The target was a Rieske domain-containing protein from Gammaproteobacteria, and the sequence used may represent a single domain of it.

Target sequence: MPKYSVGSVNDIPPGQRKVTKVEGNKVIVFHLDSGFFATEASCPHLRLPLGKGDMLDGDVLQCPIHRAKFCVKTGDVKQWACFPPGIQLLNVVRGAKALKTYPVHIENDEVFVEF

The starting binder was a helical minibinder of 94 residues: PSAAERALRYEKILEDARDDPSPENKRRFLELLIMGSRAAGRKYMSAAKREKYKGSFLLLEFDFEEVLDEFVDALKDPKKRRKLFNQFVLFLNN

Folding the sequences together gives this model.
Amino acid sequence: MPKYSVGSVNDIPPGQRKVTKVEGNKVIVFHLDSGFFATEASCPHLRLPLGKGDMLDGDVLQCPIHRAKFCVKTGDVKQWACFPPGIQLLNVVRGAKALKTYPVHIENDEVFVEF
Amino acid sequence: PSAAERALRYEKILEDARDDPSPENKRRFLELLIMGSRAAGRKYMSAAKREKYKGSFLLLEFDFEEVLDEFVDALKDPKKRRKLFNQFVLFLNN
């Protein structure tokens, strides 16, 4: 239940995200309309970076390389890796895996992530 | 080598990685996966898109090594192994 500061709420304006390293783990902290959320920064597909992925529908992060889609609130897979053509061969041996999420706490305008 | 000879080679690579997952046999399986994925990508992309995206799909980062054992373990499932074999034939024997 240790939690770690990732900065002030003001460091992550609404609609923005912060990629940071906490206790050796790369995480992304999102400031959504519904609050703050945190996920791992590596795609469950092949562990490639997620930080520059597009945000869709307000809460769905798309991997910028293979276009897997994940809800950042729950980690649920909305779409498994689907790009480029040919990726289906790898999907035979590596099926959908949820995106890891971490609890976020706001205390006195400070954002904390729990590991 | 003939289409039949290539198909026998794919089957042997899959069997060797399943039955004897030595570093060498795992490497051969990984190389076949990468080759098949590249061939499938080339088959389904237009010439203009192939030029635009060449290298991008195929730049598998070092993190690919972290999942290799999961790929090898998938070969224990006969359905997955058969499906992979059929895809290698489809994409590498044209």

The site on the target comprised a loop from Phe83 to Gly86, the short helical stretch from Ile87 to Val93 and the adjoining Arg94, together with nearby Leu46, Leu48, Ile65, His66 and Arg67. All structures and binding effects reported here were predicted by computation, and none was measured in a laboratory.

Each candidate carried one or more binder mutations and was compared with the current lead, the best design up to that point. The starting design, which was the initial lead, could not be placed on the target with confidence.

## Candidate 1: L33N

L33N replaced a leucine in the binder's second helix, which had no assignable target contacts, with a polar asparagine. The candidate underperformed in silico. Its placement remained uncertain, so contacts could not explain the result, although asparagine is generally less favorable in helices than leucine.

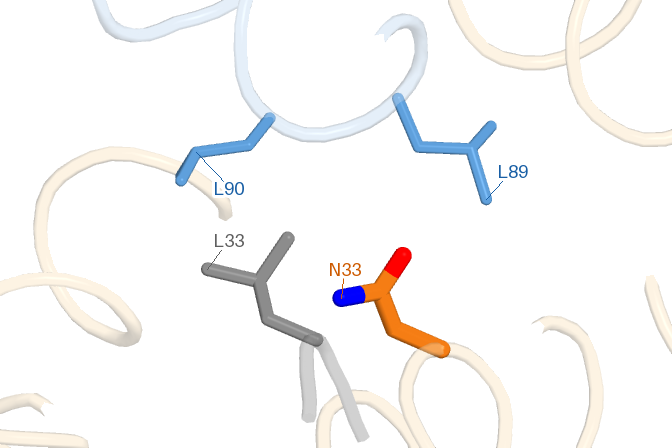
The L33N mutation beside target Leu89 and Leu90, with the old side chain in gray, the new one in orange and target residues in blue. The close-ups each come from a single predicted structure, whose polar contacts are dashed; the text follows the consensus of the predictions, so the two can differ.

## Candidate 2: Y53N

Binder Tyr53, in the third helix, also lacked a known partner. Exchanging its aromatic ring for a small amide through Y53N was predicted to be damaging. No reliable complex emerged, and the loss of nonpolar surface was only a possible cause.

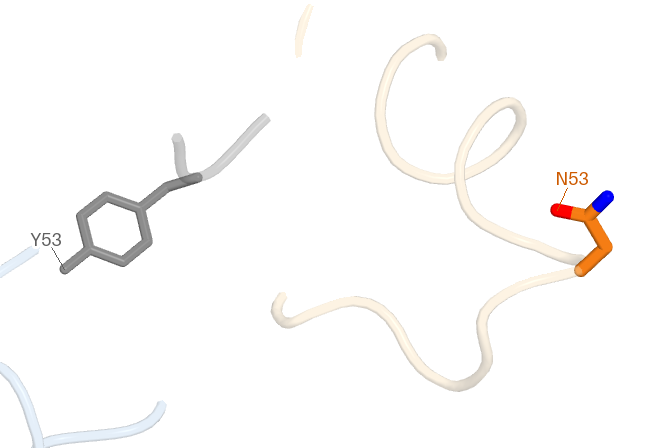
The Y53N mutation, with the old binder overlaid on the new pose and no target residue near enough to draw.

## Candidate 3: E70D

E70D shortened an acidic side chain in the third helix, whose contacts were undefined, while retaining its charge. This candidate underperformed the starting design in silico. Its pose stayed unresolved, but aspartate's shorter reach or weaker helix preference may have contributed.

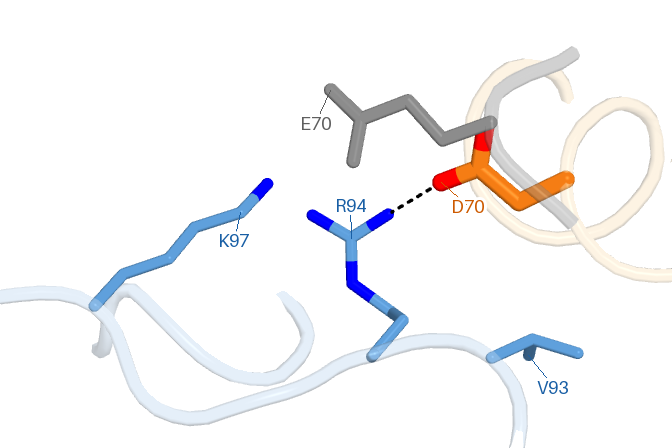
The E70D mutation with target Val93, Arg94 and Lys97.

## Candidate 4: F57Q

F57Q put a polar glutamine in place of a third-helix phenylalanine with no established partner. The mutation was predicted to be tolerated, and the lead was unchanged. Neither design was reliably positioned, so the tie said little about the ring's value in a formed interface.

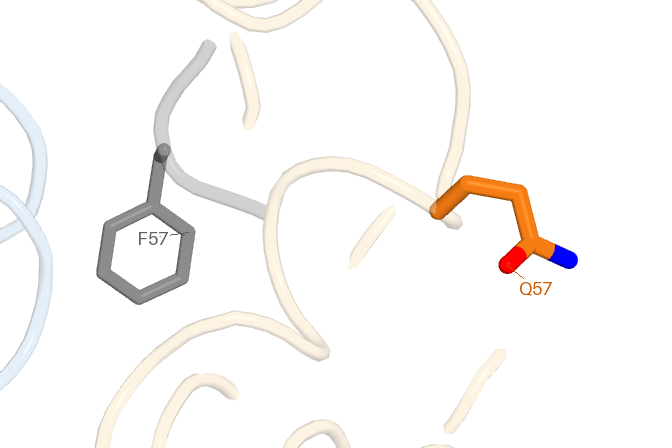
The F57Q mutation, with the old binder superimposed on the new pose and no target residue within drawing range.

## Candidate 5: Y44L

Y44L substituted leucine for a tyrosine in the binder's second helix, again without known target contacts. The prediction was that this was damaging. The ring and hydroxyl group were lost, but the binding arrangement remained too uncertain to implicate either.

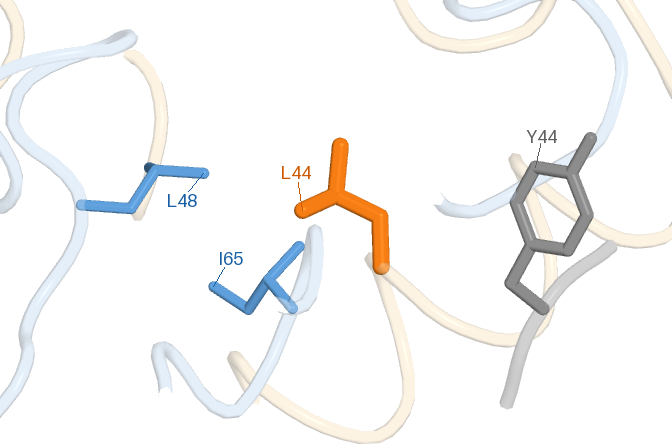
The Y44L mutation near target Leu48 and Ile65, with the old binder overlaid on the new pose.

## Candidate 6: F88M

In the fourth helix, F88M exchanged a rigid aromatic side chain of undetermined contacts for flexible methionine. The resulting design underperformed in silico and still lacked a dependable pose. Nonpolar character alone was apparently not enough to replace the ring.

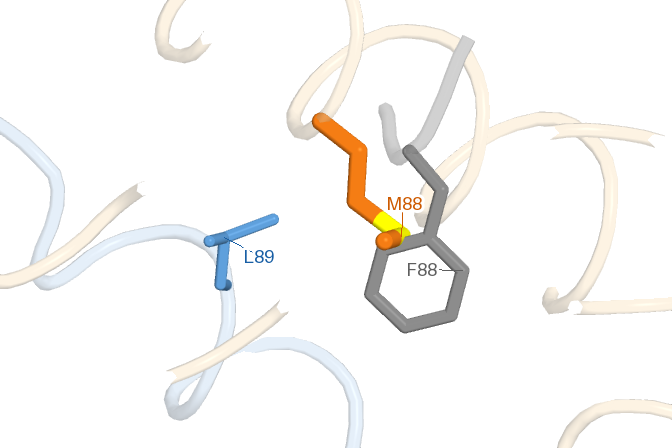
The F88M mutation next to target Leu89.

## Candidate 7: L84F

L84F enlarged a fourth-helix leucine, whose target neighbors could not be assigned, to phenylalanine. The change was predicted to be damaging. A bulkier ring may have fitted poorly, although no trustworthy complex was available to show this.

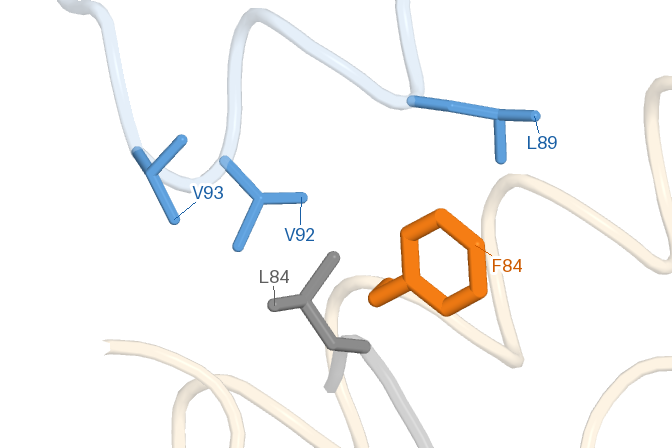
The L84F mutation with target Leu89, Val92 and Val93.

## Candidate 8: F71V and K83E

F71V shrank a nonpolar residue in the third helix, while K83E reversed a charge in the fourth. Neither original residue had defined contacts. Together, the mutations underperformed in silico. The binder's placement was still doubtful, and their effects could not be separated.

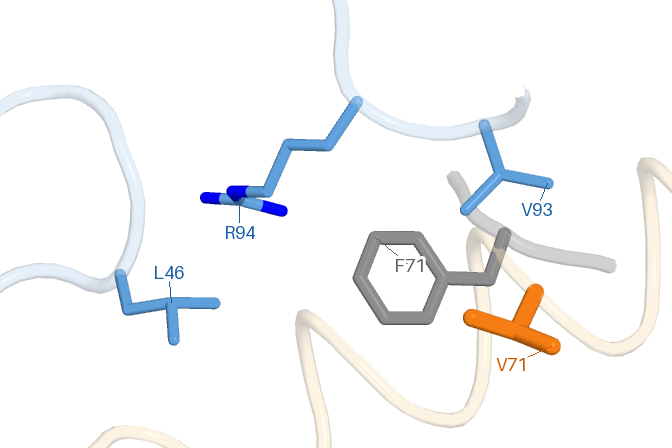
The F71V mutation with target Leu46, Val93 and Arg94.

## Candidate 9: Q87L

Q87L replaced a polar glutamine in the binder's fourth helix, with no assignable partner, by a nonpolar leucine. This candidate outperformed the starting design in silico by a large margin and became the current lead.

The complex could now be modelled with confidence, with binder Leu87 resting against target Gln88 and Leu89. Leucine probably completed a hydrophobic surface around target Leu89, where burying a polar amide would have been costly. Other contacts also became interpretable: the binder's third and fourth helices met the target's short helix and the proline-containing loop before it.

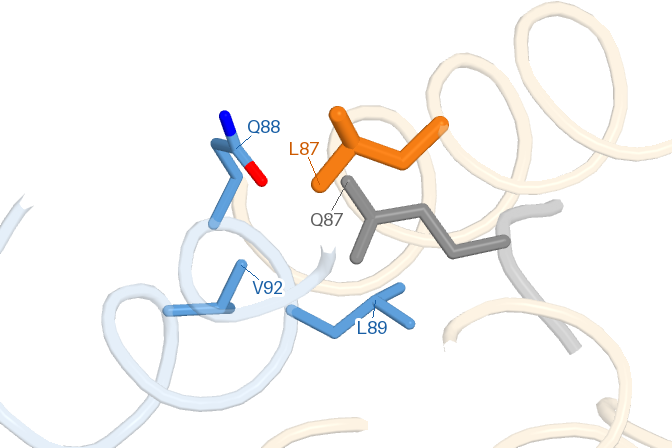
The Q87L mutation with target Gln88, Leu89 and Val92.

## Candidate 10: F64I

F64I introduced a smaller, branched side chain at a third-helix position that lay against target Leu89 and Leu90. It was predicted to be tolerated but did not displace the lead. Binder Ile64 made no consistent target contact, and binder Leu33 lost its contact with target Leu89. These losses did not explain the even result, though neighboring nonpolar residues may have sufficed to hold the patch.

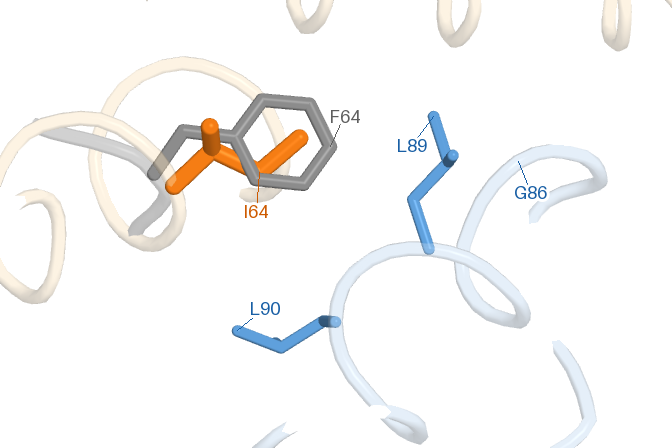
The F64I mutation with target Gly86, Leu89 and Leu90.

## Candidate 11: F71S

Binder Phe71 covered target Leu89, Leu90 and Val93, and F71S reduced it to a small polar residue. The candidate underperformed the current lead in silico.

Serine reached only target Val93. Binder Ala40 and Phe57 also lost target Pro85, and binder Leu60 lost target Gly86. New hydrogen bonds formed from binder Ser56 to target His66 and the backbone of target Ile65, and binder Val67 met target Arg94. These gains apparently did not compensate for reduced hydrophobic coverage of the target's helix and loop.

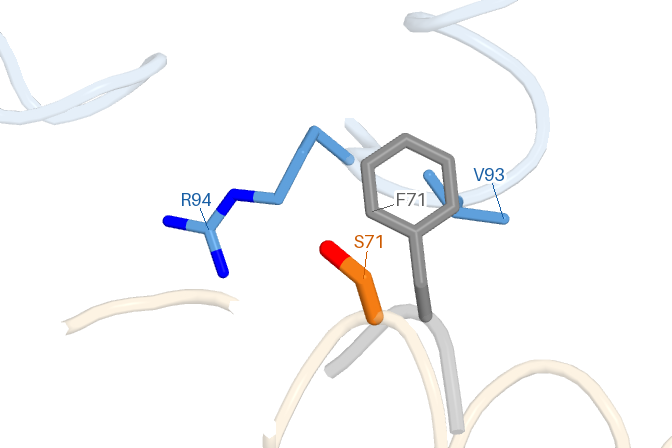
The F71S mutation near target Val93 and Arg94, with the old binder superimposed on the new pose.

## Candidate 12: S37I

S37I placed a larger, nonpolar residue in the second helix, where serine only grazed target Pro85, Gly86 and Leu89. The candidate matched the current lead in silico and was not carried forward. Isoleucine made similarly marginal contact with the same residues, suggesting that the added bulk buried little more of the target.

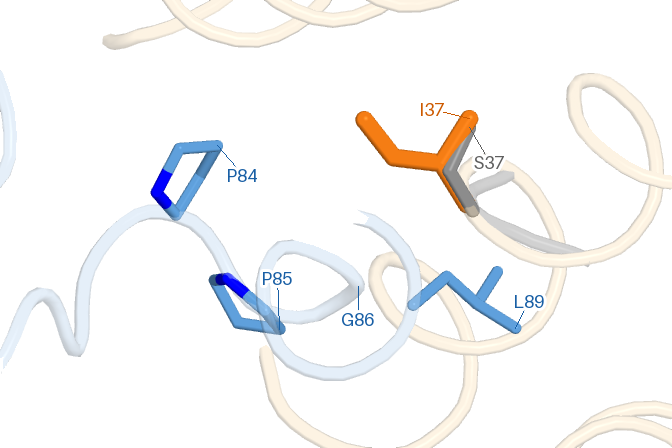
The S37I mutation with target Pro84, Pro85, Gly86 and Leu89.

## Candidate 13: L60N

Binder Leu60, in the third helix, nestled among target Pro84, Gly86, Ile87 and Leu90. Its conversion to asparagine, L60N, was predicted to be damaging. The new residue had no persistent target contact, and the binder adopted a different pose. Leucine had probably anchored the junction of the target's loop and helix, a largely nonpolar surface poorly suited to an amide of similar size.

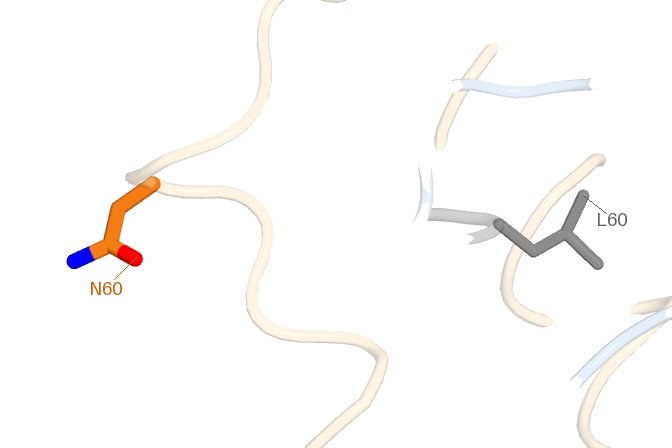
The L60N mutation, with the old binder overlaid on the new pose and no target residue close enough to show.

## Candidate 14: D63P

D63P introduced proline into the third helix, replacing an aspartate that touched target Leu46 and Leu90. Although proline often disrupts helices, the mutation was predicted to be tolerated, and the lead stood.

Binder Pro63 retained only target Leu46. Binder Leu58 gained contact with target Leu48 and a backbone hydrogen bond to target His66, while binder Leu59 met target Ile65. Conversely, binder Ser56 and Phe57 lost target Pro84, and binder Leu33 lost target Leu89. The gains and losses may have roughly cancelled.

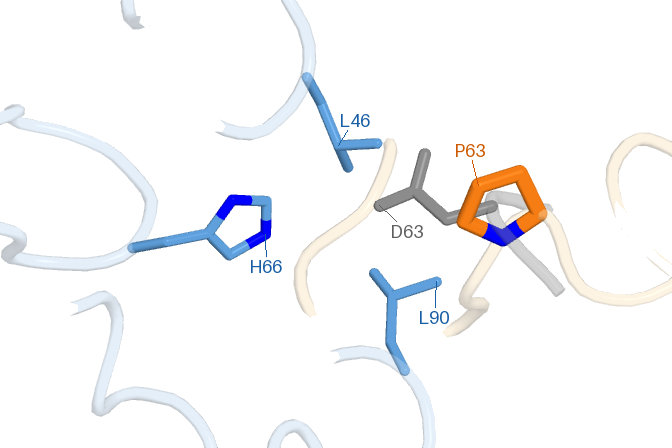
The D63P mutation with target Leu46, His66 and Leu90.

## Candidate 15: L84Y and L87I

L84Y and L87I altered the fourth helix, where binder Leu84 contacted target Val92 and binder Leu87 contacted target Gln88 and Leu89. The pair was predicted to be severely damaging, and the binder could no longer be placed reliably.

Tyrosine may have been too bulky, consistent with the earlier L84F result. Isoleucine, which branches closer to the backbone, may also have failed to reproduce leucine's fit. The combined change did not establish which mattered more.

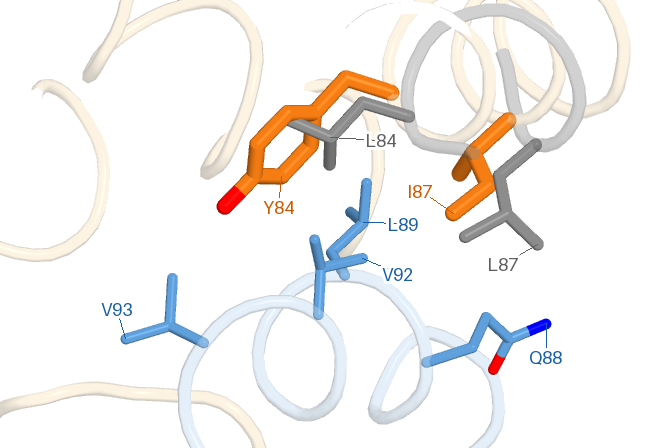
The L87I and L84Y mutations with target Gln88, Leu89, Val92 and Val93.

## Candidate 16: D63E

D63E lengthened the binder aspartate adjoining target Leu46 and Leu90 by a methylene group, preserving its charge. The mutation was predicted to be advantageous, and this design, which retained Q87L, became the current lead.

Binder Glu63 kept both leucine contacts and formed a hydrogen bond with target His66, while binder Leu84 gained contact with target Leu89. The longer side chain probably allowed the carboxylate to reach the histidine while its aliphatic portion stayed against the leucines.

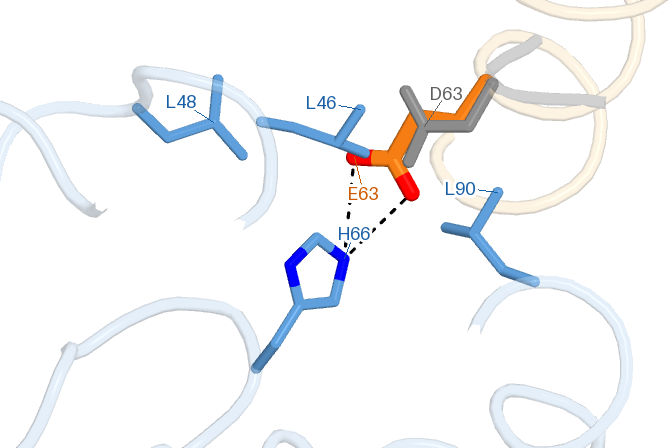
The D63E mutation with target Leu46, Leu48, His66 and Leu90.

## Candidate 17: L33M and A40R

L33M and A40R changed the second helix, where binder Leu33 touched target Leu89 and binder Ala40 touched target Pro85. In silico the candidate performed on a par with the current lead, and neither mutation was kept.

Methionine preserved its predecessor's contact, and arginine extended across target Pro85 and Gly86. However, binder Tyr44 lost target Pro85 and binder Leu84 lost target Leu89, so contact seemed to have been redistributed without a net benefit.

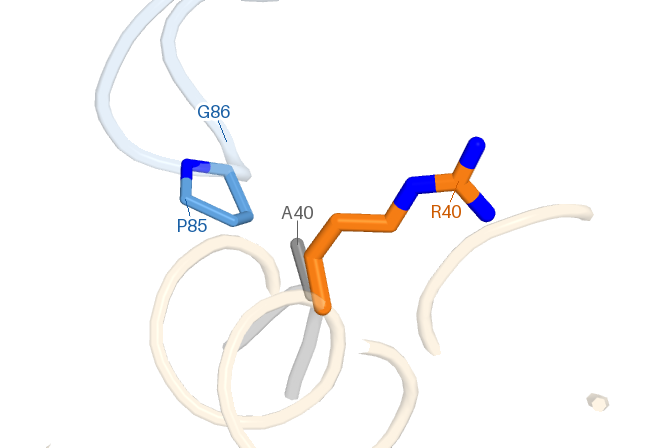
The A40R mutation with target Pro85 and Gly86.

## Candidate 18: L14M and G36A

L14M modified a first-helix residue with no regular target contact, and G36A added a methyl group to a second-helix glycine that lightly brushed target Leu89. The combination was predicted to be tolerated, leaving the lead in place. Binder Met14 stayed out of the interface and binder Ala36 remained at its fringe, which probably accounted for the lack of change.

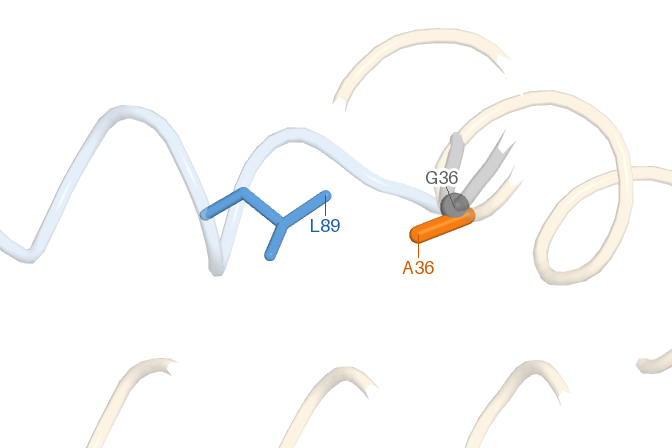
The G36A mutation beside target Leu89.

## Candidate 19: E66M and F71M

E66M and F71M both placed methionine in the third helix. Binder Glu66 had no lasting target contact, whereas binder Phe71 lay over target Leu89, Leu90 and Val93. This candidate outperformed the current lead in silico and replaced it.

Binder Met66 remained without a consistent partner, and binder Met71 contacted target Leu90 and Val93. Binder Val67 gained target Leu90, while binder Met71 and Leu33 no longer reached target Leu89. Unlike serine, methionine at position 71 kept a long nonpolar side chain, whose flexibility may have let the helix settle around target Leu90. An indirect contribution from E66M was also possible, so neither mutation could be credited alone.

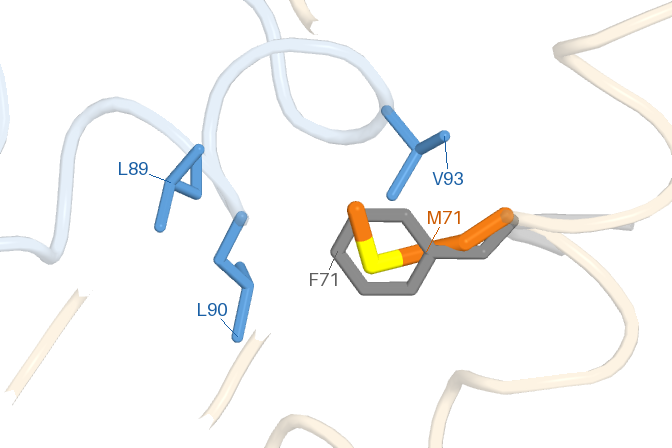
The F71M mutation with target Leu89, Leu90 and Val93.

## The final design

Candidate 19 was the best design overall and carried Q87L, D63E, E66M and F71M. It far outperformed the starting design in silico, and its interface was predicted with confidence.

Final sequence: PSAAERALRYEKILEDARDDPSPENKRRFLELLIMGSRAAGRKYMSAAKREKYKGSFLLLEFEFEMVLDEMVDALKDPKKRRKLFNLFVLFLNN

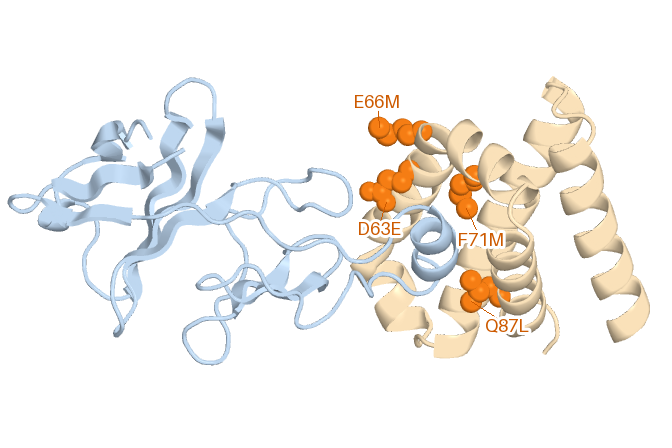
The complete final complex, with the target in pale blue, the binder in pale orange and side chains that differ from the start as orange spheres.

## What the predictions favored

The predictions favored a continuous hydrophobic surface around the target's short helix. Binder Phe64, Leu84, Leu87, Phe88 and Phe91 surrounded target Leu89, while binder Leu60, Phe64, Val67 and Met71 covered target Leu90. The clearest preferences were for leucine at binder position 87, leucine at position 60 where the target's loop met its helix, and a sizeable nonpolar side chain at position 71, extending to target Val93. Binder Leu84, Lys80 and Lys83 lay against target Val92.

The target's Phe83–Pro84–Pro85 loop was met largely by nonpolar and aromatic groups, from binder Ala40, Tyr44, Met45, Tyr53 and Phe57, along with Ser56. Long acidic side chains suited the edges of the site, where binder Glu63 hydrogen-bonded to target His66 and binder Glu70 formed a salt bridge with target Arg94. Glutamate was favored over aspartate at both positions, although position 70 was tested only before a reliable pose existed. The same caveat applied to the preferences for Tyr44, Tyr53 and Phe88 in the binder.

The predictions argued against polar residues at binder positions 60, 71 and 87 and, less conclusively, against aromatic bulk at position 84, especially when paired with isoleucine at 87. Enlarging residues at the fringe, at binder positions 36, 37 and 40, brought no predicted benefit in the candidates tested.